Designing a nanobody against an Enterococcus cytoplasmic protein

The site on this Enterococcus cytoplasmic protein poses a mixed chemical problem. Its strands intersperse valines and an isoleucine with small polar residues and glutamates, while a helix adds lysines. A binder must cover the greasy groups without leaving buried polar groups unpartnered.

Target sequence: MSIQECQQVIVSVEGKGDTKQHAFASALGDIQKKMMQESEVILRIEPVEVEVVKAVEKTYKERFLFFFFPRKRTSFHVVLEVTVNVTTLQANDVVFTQERTSDPDGVPIPVISKKIRT

Starting nanobody: EVQLVESGGGVVQPGGSLRLSCAASGFTDSIGSMYWYRQAAGIERELIASISVSGTPIYVDSVKGRFTISRDNSENTMYLQMNSLRAEDTGLYYCATDLLGSPPGGRVWGQGTLVTVSS

In silico complex, binder last:
């Protein structure tokens, strides 16, 4: 019996970086934060389609007092809409085995385990 | 600051229809993908539909064919047309959107609108 469920959703994410690759990586890393749910354990998030909504290269120059001494700085910003397949575990469907311990922080005492099916 | 306000909830008989609205206020050009979630009593909030900026919808299986998500970007409003309602559709319906131009991981939630399906 599988306790896994899979669903598909579109998420909007954004990222910034000093290279194009870092900006995209930052945005893709944001997906997990966007997909958090209180009661679900996320097993896997699989991006299956990426749409670029915004891609901006920002360049600015630094100047010193009294003299212009340009120093090019480049930053990349992307906004993506990513279609993801999310696989979750239905933890509430799992039957837990009871164990007793003499101390909340102590080593568990070995007991003969019984599976209780309810 | 973006705020989301849901409306359109109410009491309806099984087989009936409702249309929910979610209006975004505070600014108009930073709304990304939008979502509908629902929460039945004693159960965790669940995603039921999402819609991209371009209007591409995705639904969970339990609502496919019965619910239609749409959005009007000129009004910054999202809609959920709910048809063939069932008792299990009863719950508090939330809209949400991803914040753009803010720290990563940000999402804005509405306060919810109640839908009750009872005979």
């Amino acid at each position: 019996m599988s306790i896994q469920e899979c669903q598909q959703v579109i998420v909007s994410v954004e990222g910034k970086g000093d290279t194009k690759q870092h900006a995209f990586a930052s945005a893709l890393g944001d997906i997990q934060k966007k997909m958090m749910q209180e009661s679900e354990v996320i097993l896997r998030i699989e991006p299956v389609e990426v749409e670029v909504v915004k891609a901006v290269e920002k360049t600015y120059k630094e100047r010193f007092l009294f003299f212009f001494f340009p120093r090019k700085r480049t930053s990349f910003h992307v906004v993506l809409e990513v279609t993801v397949n999310v696989t979750t575990l239905q933890a509430n469907d799992v039957v837990f085995t009871q164990e007793r311990t003499s101390d909340p922080d102590g080593v568990p005492i070995p007991v003969i385990s019984k599976k209780i099916r309810t | 600051e973006v705020q989301l306000v849901e409306s359109g909830g109410g009491v309806v008989q099984p087989g009936g229809s409702l249309r929910l609205s979610c209006a975004a206020s505070g600014f108009t050009d930073s709304i990304g993908s939008m979502y509908w979630y629902r929460q039945a009593a004693g159960i965790e909030r669940e995603l039921i539909a999402s819609i991209s900026v371009s209007g591409t919808p995705i639904y969970v299986d339990s609502v496919k064919g019965r619910f239609t998500i749409s959005r009007d970007n000129s009004e910054n409003t999202m809609y959920l047309q709910m048809n063939s309602l069932r008792a299990e559709d009863t719950g508090l319906y939330y809209c949400a959107t991803d914040l753009l131009g803010s720290p990563p991981g940000g999402r804005v939630w509405g306060q919810g609108t109640l839908v009750t399906v009872s005979s």

Every structure and binding outcome here is computed, and nothing was measured. Numbering runs sequentially along each chain, without an antibody scheme. Residues belong to the nanobody unless marked as the target's. Each trial modifies the baseline, the best design so far. The starting design has no reliable pose, so its contacts cannot be assigned.

1. Is predicted binding better after V53T in CDR2? Result: Not better; it is about the same. Threonine keeps valine's branched shape and adds a hydroxyl, but the pose remains uncertain. The baseline stands.

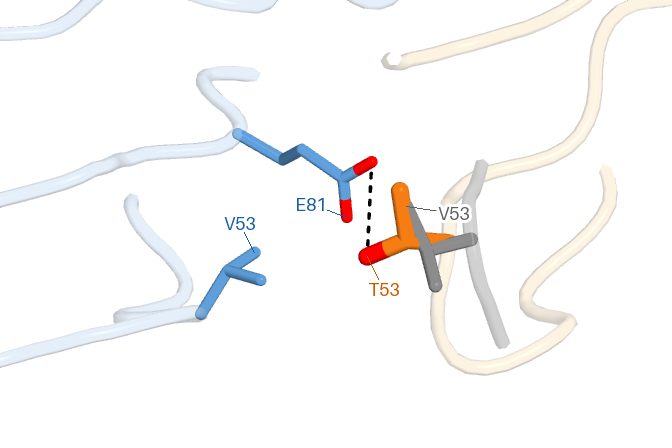
V53T near target Val53 and Glu81, with the old side chain gray, the new one orange and target residues blue. Here and below, any dashes link polar atoms that lie close in one sampled model; the description keeps to bonds found in a majority of the models.

2. Does S33T/I58F, in CDR1 and CDR2, represent an improvement? Result: No, a predicted regression. Both side chains grow, but without a trustworthy pose the cause is unclear.

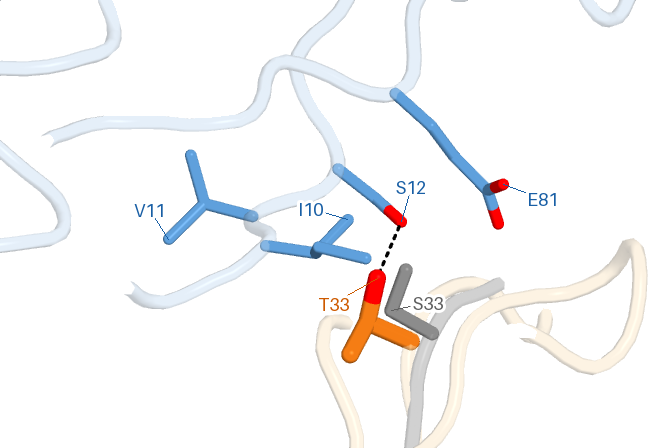
S33T with target Ile10, Val11, Ser12 and Glu81.

3. What does V53F/L100R, in CDR2 and CDR3, do to target engagement? Result: Weaker engagement is predicted. An aromatic ring and a positive charge arrive together, and no settled interface shows which matters.

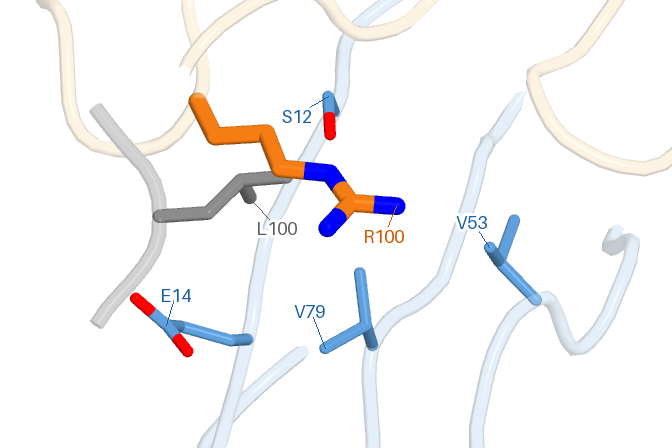
L100R with target Ser12, Glu14, Val53 and Val79.

4. Does S33R/I58Y, in CDR1 and CDR2, favour or disfavour binding? Result: It disfavours predicted binding. This bulkier pair also leaves the pose unresolved, so contacts offer no explanation.

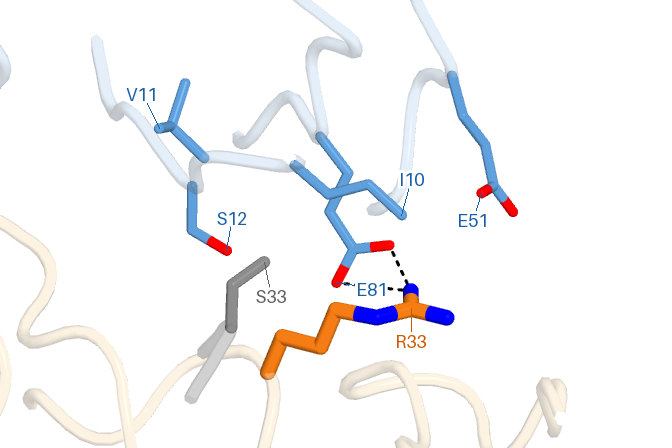
S33R with target Ile10, Ser12, Glu51 and Glu81.

5. Could R107Y in CDR3 boost affinity? Result: No, predicted binding stays about level. Trading a charge for an aromatic ring brings no dependable pose, and Arg107 stays.

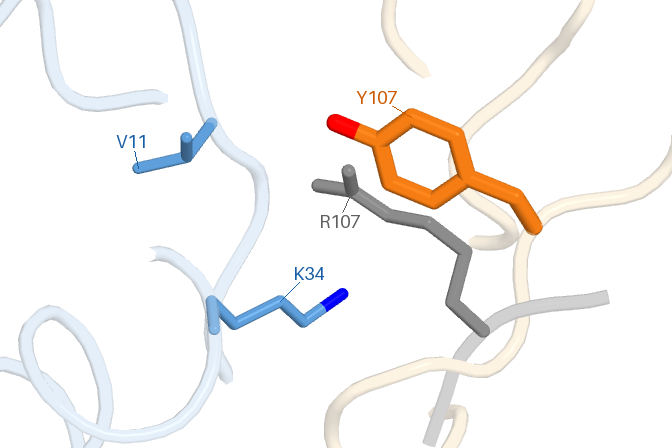
R107Y with target Val11 and Lys34.

6. Is binding better after S50I/D98E, in CDR2 and CDR3? Result: No, it is predicted to be worse. One replacement removes a hydroxyl and the other lengthens an acid, but neither can be singled out in this uncertain complex.

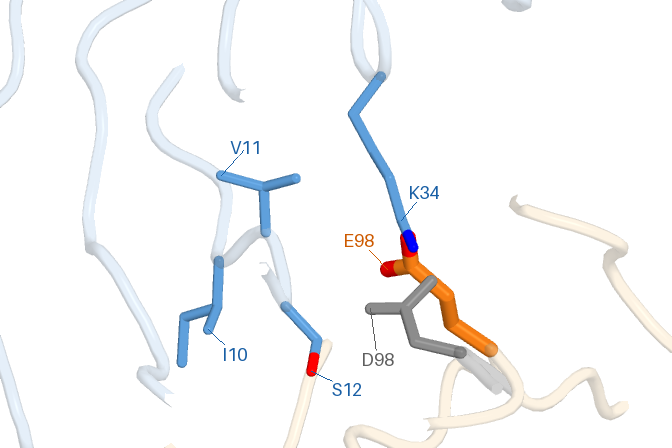
D98E with target Ile10, Val11, Ser12 and Lys34.

7. Is S50W/G105N, in CDR2 and CDR3, an improvement? Result: No, a computed regression. Two small residues become larger, and the binder's placement stays too doubtful to explain the loss.

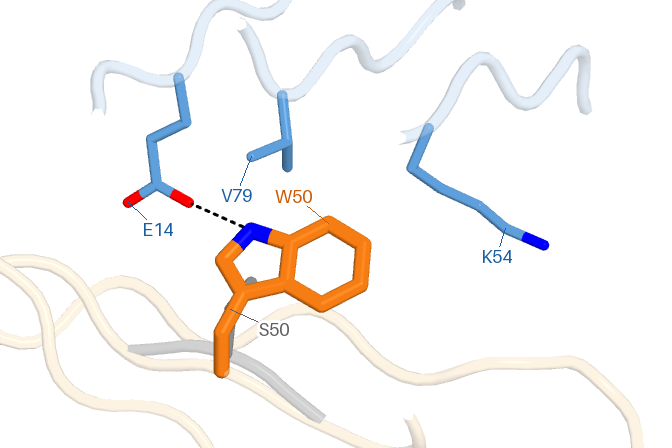
S50W with target Glu14, Lys54 and Val79, the old binder overlaid on the new pose.

8. How does L100R alone, in CDR3, affect engagement? Result: Weaker engagement is expected. The pose is still unreliable, but this single replacement suggests that position 100 prefers a hydrophobic side chain to a long, charged one.

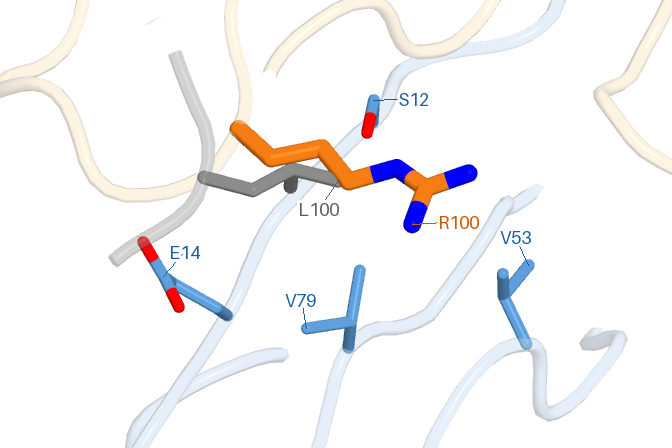
L100R beside target Ser12, Glu14, Val53 and Val79.

9. Does S33A/T56R, in CDR1 and CDR2, favour or disfavour binding? Result: It favours predicted binding and becomes the baseline. A credible pose emerges, in which the Ala33 backbone hydrogen-bonds to target Ser12 and Glu81, and Arg56 forms a salt bridge with target Glu49. Charge pairing may help orient the binder on these acidic strands, although the two replacements cannot be credited separately.

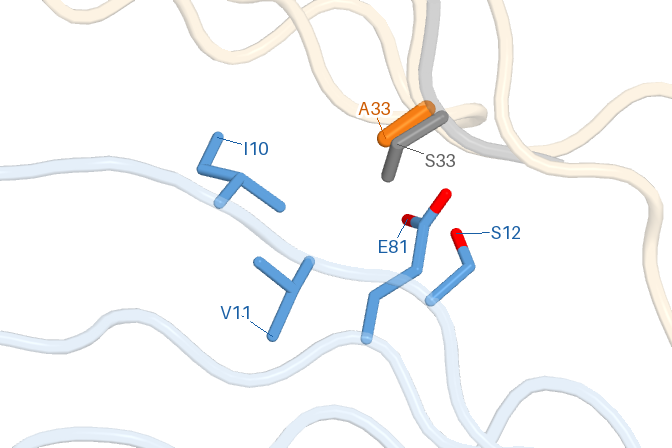
S33A with target Ile10, Val11, Ser12 and Glu81.

10. Could S54R/L100I boost affinity? Ser54 in CDR2 grazes target Glu51 and Glu81, while Leu100 rests against target Ser12 and Val79. Result: No, it reduces predicted binding. Arg54 forms a salt bridge with target Glu51, and Ile100 keeps target Val79 but loses target Ser12. The lost packing may outweigh the new charge pair in this setting.

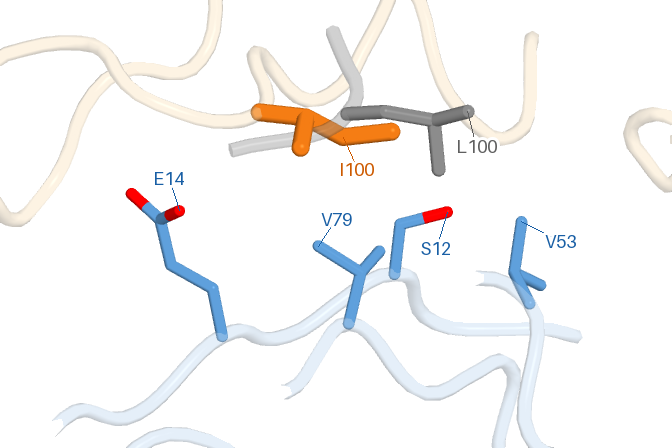
L100I with target Ser12, Glu14, Val53 and Val79.

11. Is binding better after A33V/G105L? Ala33 bonds through its backbone to target Ser12 and Glu81, and Gly105 in CDR3 brushes target Gln37. Result: Not better; predicted binding is essentially unchanged, and the baseline stays. Val33 lies against target Ile10, Ser12 and Glu81, keeping only the backbone bond to the serine, and Leu105 meets target Lys34. Losses may offset these gains: Ser52 no longer packs against target Ile10, and Asp98 loses its hold on target Ser12.

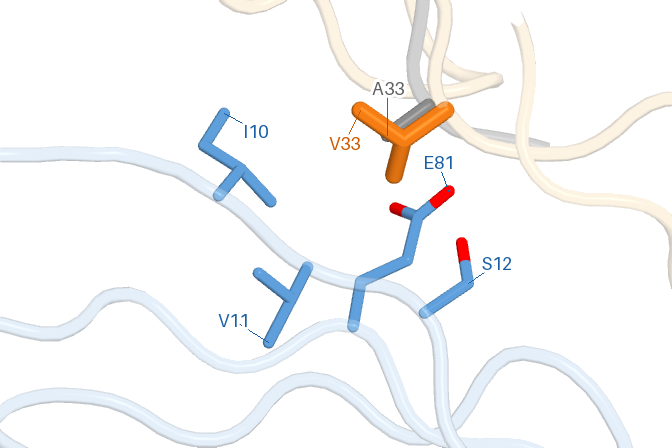
A33V with target Ile10, Val11, Ser12 and Glu81.

12. Does S50M/R56N in CDR2 represent an improvement? Ser50 hydrogen-bonds to the backbone of target Ile10, and Arg56 pairs with target Glu49. Result: No, a predicted regression. The pose becomes uncertain again. Methionine lacks the hydroxyl and asparagine the charge, so one or both polar links probably help position the binder.

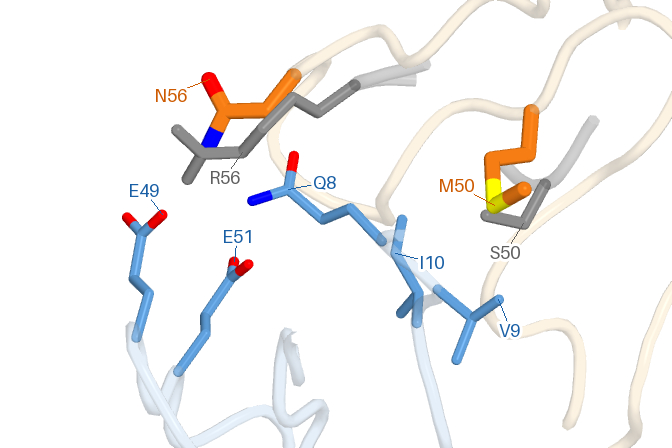
S50M/R56N with target Gln8, Val9, Ile10, Glu49 and Glu51.

13. What does S54R/L99V do to engagement? Ser54 only skims target Glu51 and Glu81, and Leu99 in CDR3 has no consistent partner. Result: Stronger engagement is predicted, and both replacements are kept. Arg54 packs against target Glu51 and forms a salt bridge with it, while Val99 grazes target Lys34. Leu100 trades target Val79 for target Glu14, and Ala33 loses its bond to target Glu81. The same salt bridge appears in trial 10, so its value probably depends on the accompanying CDR3 replacement.

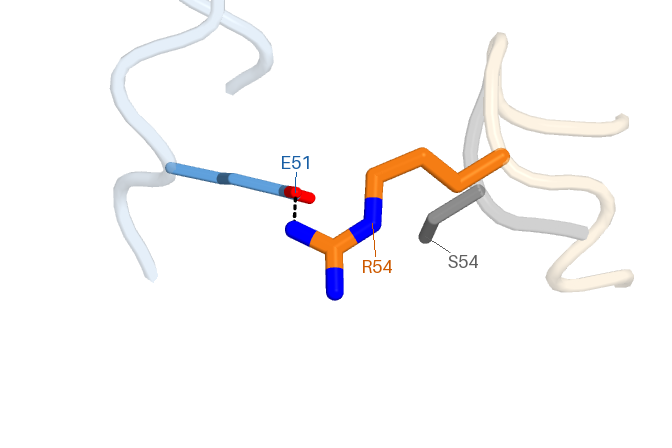
S54R with target Glu51.

14. Does I51L/G106H favour or disfavour binding? Ile51 in CDR2 lightly contacts target Ile10, as Gly106 in CDR3 does target Gln37. Result: It disfavours modelled binding. Leu51 remains marginal and His106 finds no steady partner. Packing against target Ile10 passes from Ser52 to Ser50, and Leu100 exchanges target Val13 for target Val79. These shifts do not clearly explain the loss.

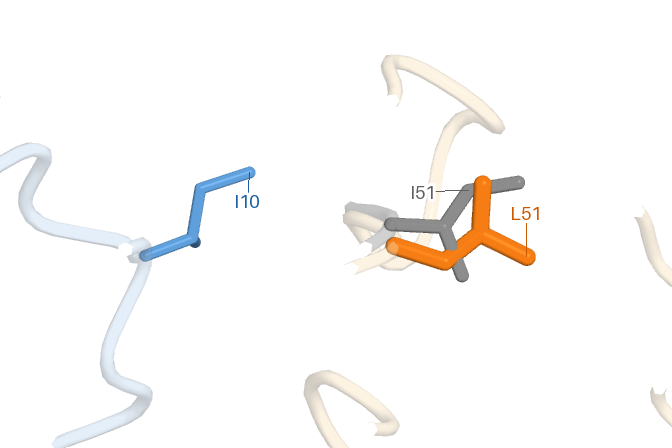
I51L with target Ile10.

15. Could A33T/L100I boost affinity? Ala33 touches target Ile10 and bonds through its backbone to target Ser12, while Leu100 covers target Ser12, Val13 and Glu14. Result: Yes, predicted binding rises, and this becomes the baseline. Thr33 keeps alanine's contacts and adds hydrogen bonds to target Ser12, including its backbone, and target Glu81. Ile100 sits against target Ser12 and Val79. Threonine's hydroxyl plausibly suits this polar patch, but each new residue also appears in a losing pair (trials 2 and 10), so context seems to matter.

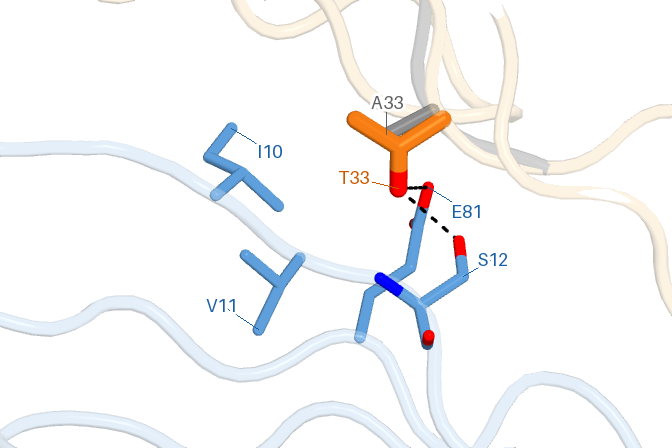
A33T with target Ile10, Val11, Ser12 and Glu81.

16. Is binding better after G32L in CDR1? Gly32 scarcely reaches target Ser12 and Glu81. Result: Better, yes, in the prediction, and Leu32 joins the baseline. It nestles against target Ser12 and Val79, probably covering surface that glycine cannot. Ile58 gains packing with target Val9, and Pro104 with target Asp30 and Lys33. Tyr35 gives up packing with target Ile10, and Ile100 with target Val79.

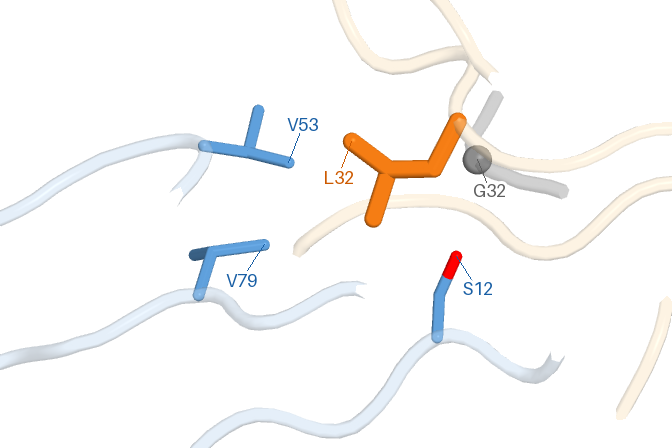
G32L with target Ser12, Val53 and Val79.

17. Is R56N/D98G an improvement? Arg56 now hydrogen-bonds to target Thr83. Asp98 lies against target Ser12, bonds to its backbone and forms a salt bridge with target Lys34. Result: No, a large predicted regression. No reliable pose survives. Glycine removes the carboxylate and asparagine shortens the reach of position 56, probably loosening anchors in two loops at once.

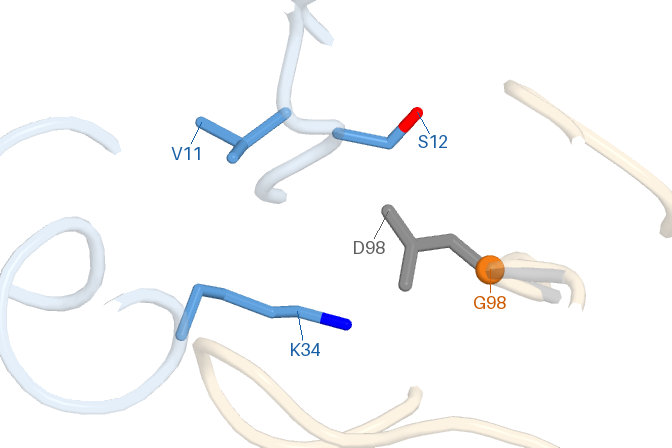
D98G with target Val11, Ser12 and Lys34, the variant overlaid on the earlier design's pose.

18. How does Y35I/S52K affect engagement? Tyr35 in CDR1 rests on target Val9 and bonds to the backbone of target Ile10, while Ser52 in CDR2 brushes target Ile10 and Glu81. Result: Weaker engagement is predicted, so the baseline stays. Ile35 makes no lasting contact. Lys52 packs against target Ile10 and Glu81, forms salt bridges with target Glu49 and Glu51, and bonds to target Thr83. Arg56 switches from target Thr83 to target Glu49, the Thr33 backbone bond moves from target Ser12 to target Glu81, and Asp98 gains a bond to target Ser12. Both positions 35 and 50 lose their bonds to the target Ile10 backbone, which may cost more than the new charge pairs repay.

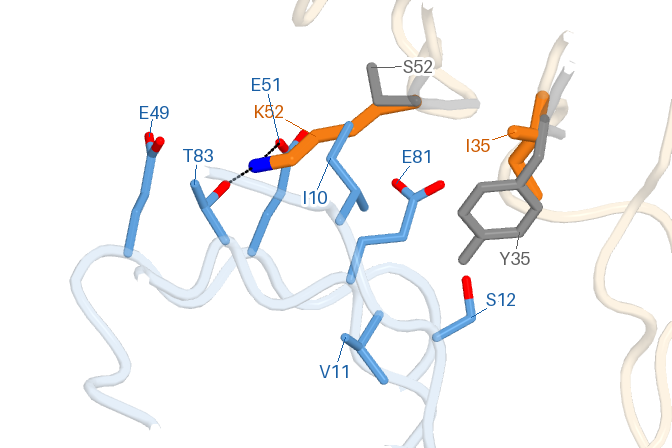
Y35I/S52K with target Ile10, Ser12, Glu49, Glu51, Glu81 and Thr83.

The best design comes from trial 16 and carries G32L/S33T/S54R/T56R/L99V/L100I. It has a confidently modelled interface and is predicted to bind far better than the start.

Final nanobody: EVQLVESGGGVVQPGGSLRLSCAASGFTDSILTMYWYRQAAGIERELIASISVRGRPIYVDSVKGRFTISRDNSENTMYLQMNSLRAEDTGLYYCATDVIGSPPGGRVWGQGTLVTVSS

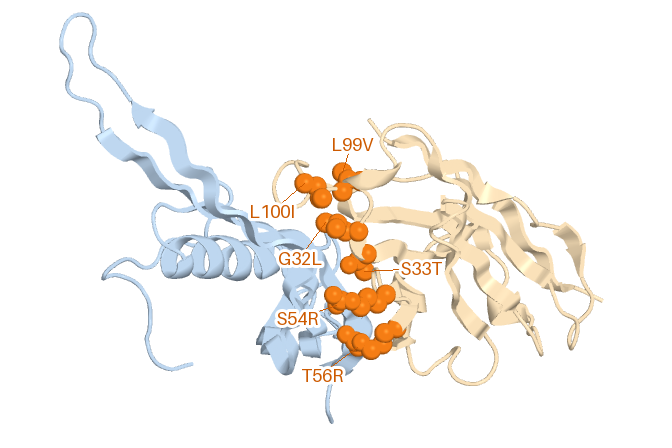
The final complex, with the target pale blue, the binder pale orange and side chains that differ from the start as orange spheres.

The predictions favour a binder that hydrogen-bonds along the target strand containing Ile10 and Ser12. Hydroxyls at Thr33, Tyr35 and Ser50 serve this purpose, as does the short acid Asp98, which also pairs with target Lys34. Hydrophobic packing surrounds these bonds: Leu32 meets target Ser12 and Val79, Leu47 and Ile58 meet target Val9, Ile100 meets target Ser12, and Pro104 meets the target helix. At the acidic patch, long basic side chains suit positions 54 and 56, reaching target Glu51 and Thr83 respectively. Only the benefit of Leu32 is isolated by a single replacement.

The predictions disfavour arginine at 100. Paired replacements also argue against bulky residues at 50, aromatics at 58, and giving up Tyr35, Arg56 or Asp98. Extra salt bridges appear to be a poor trade for hydrogen bonds to the target's backbone.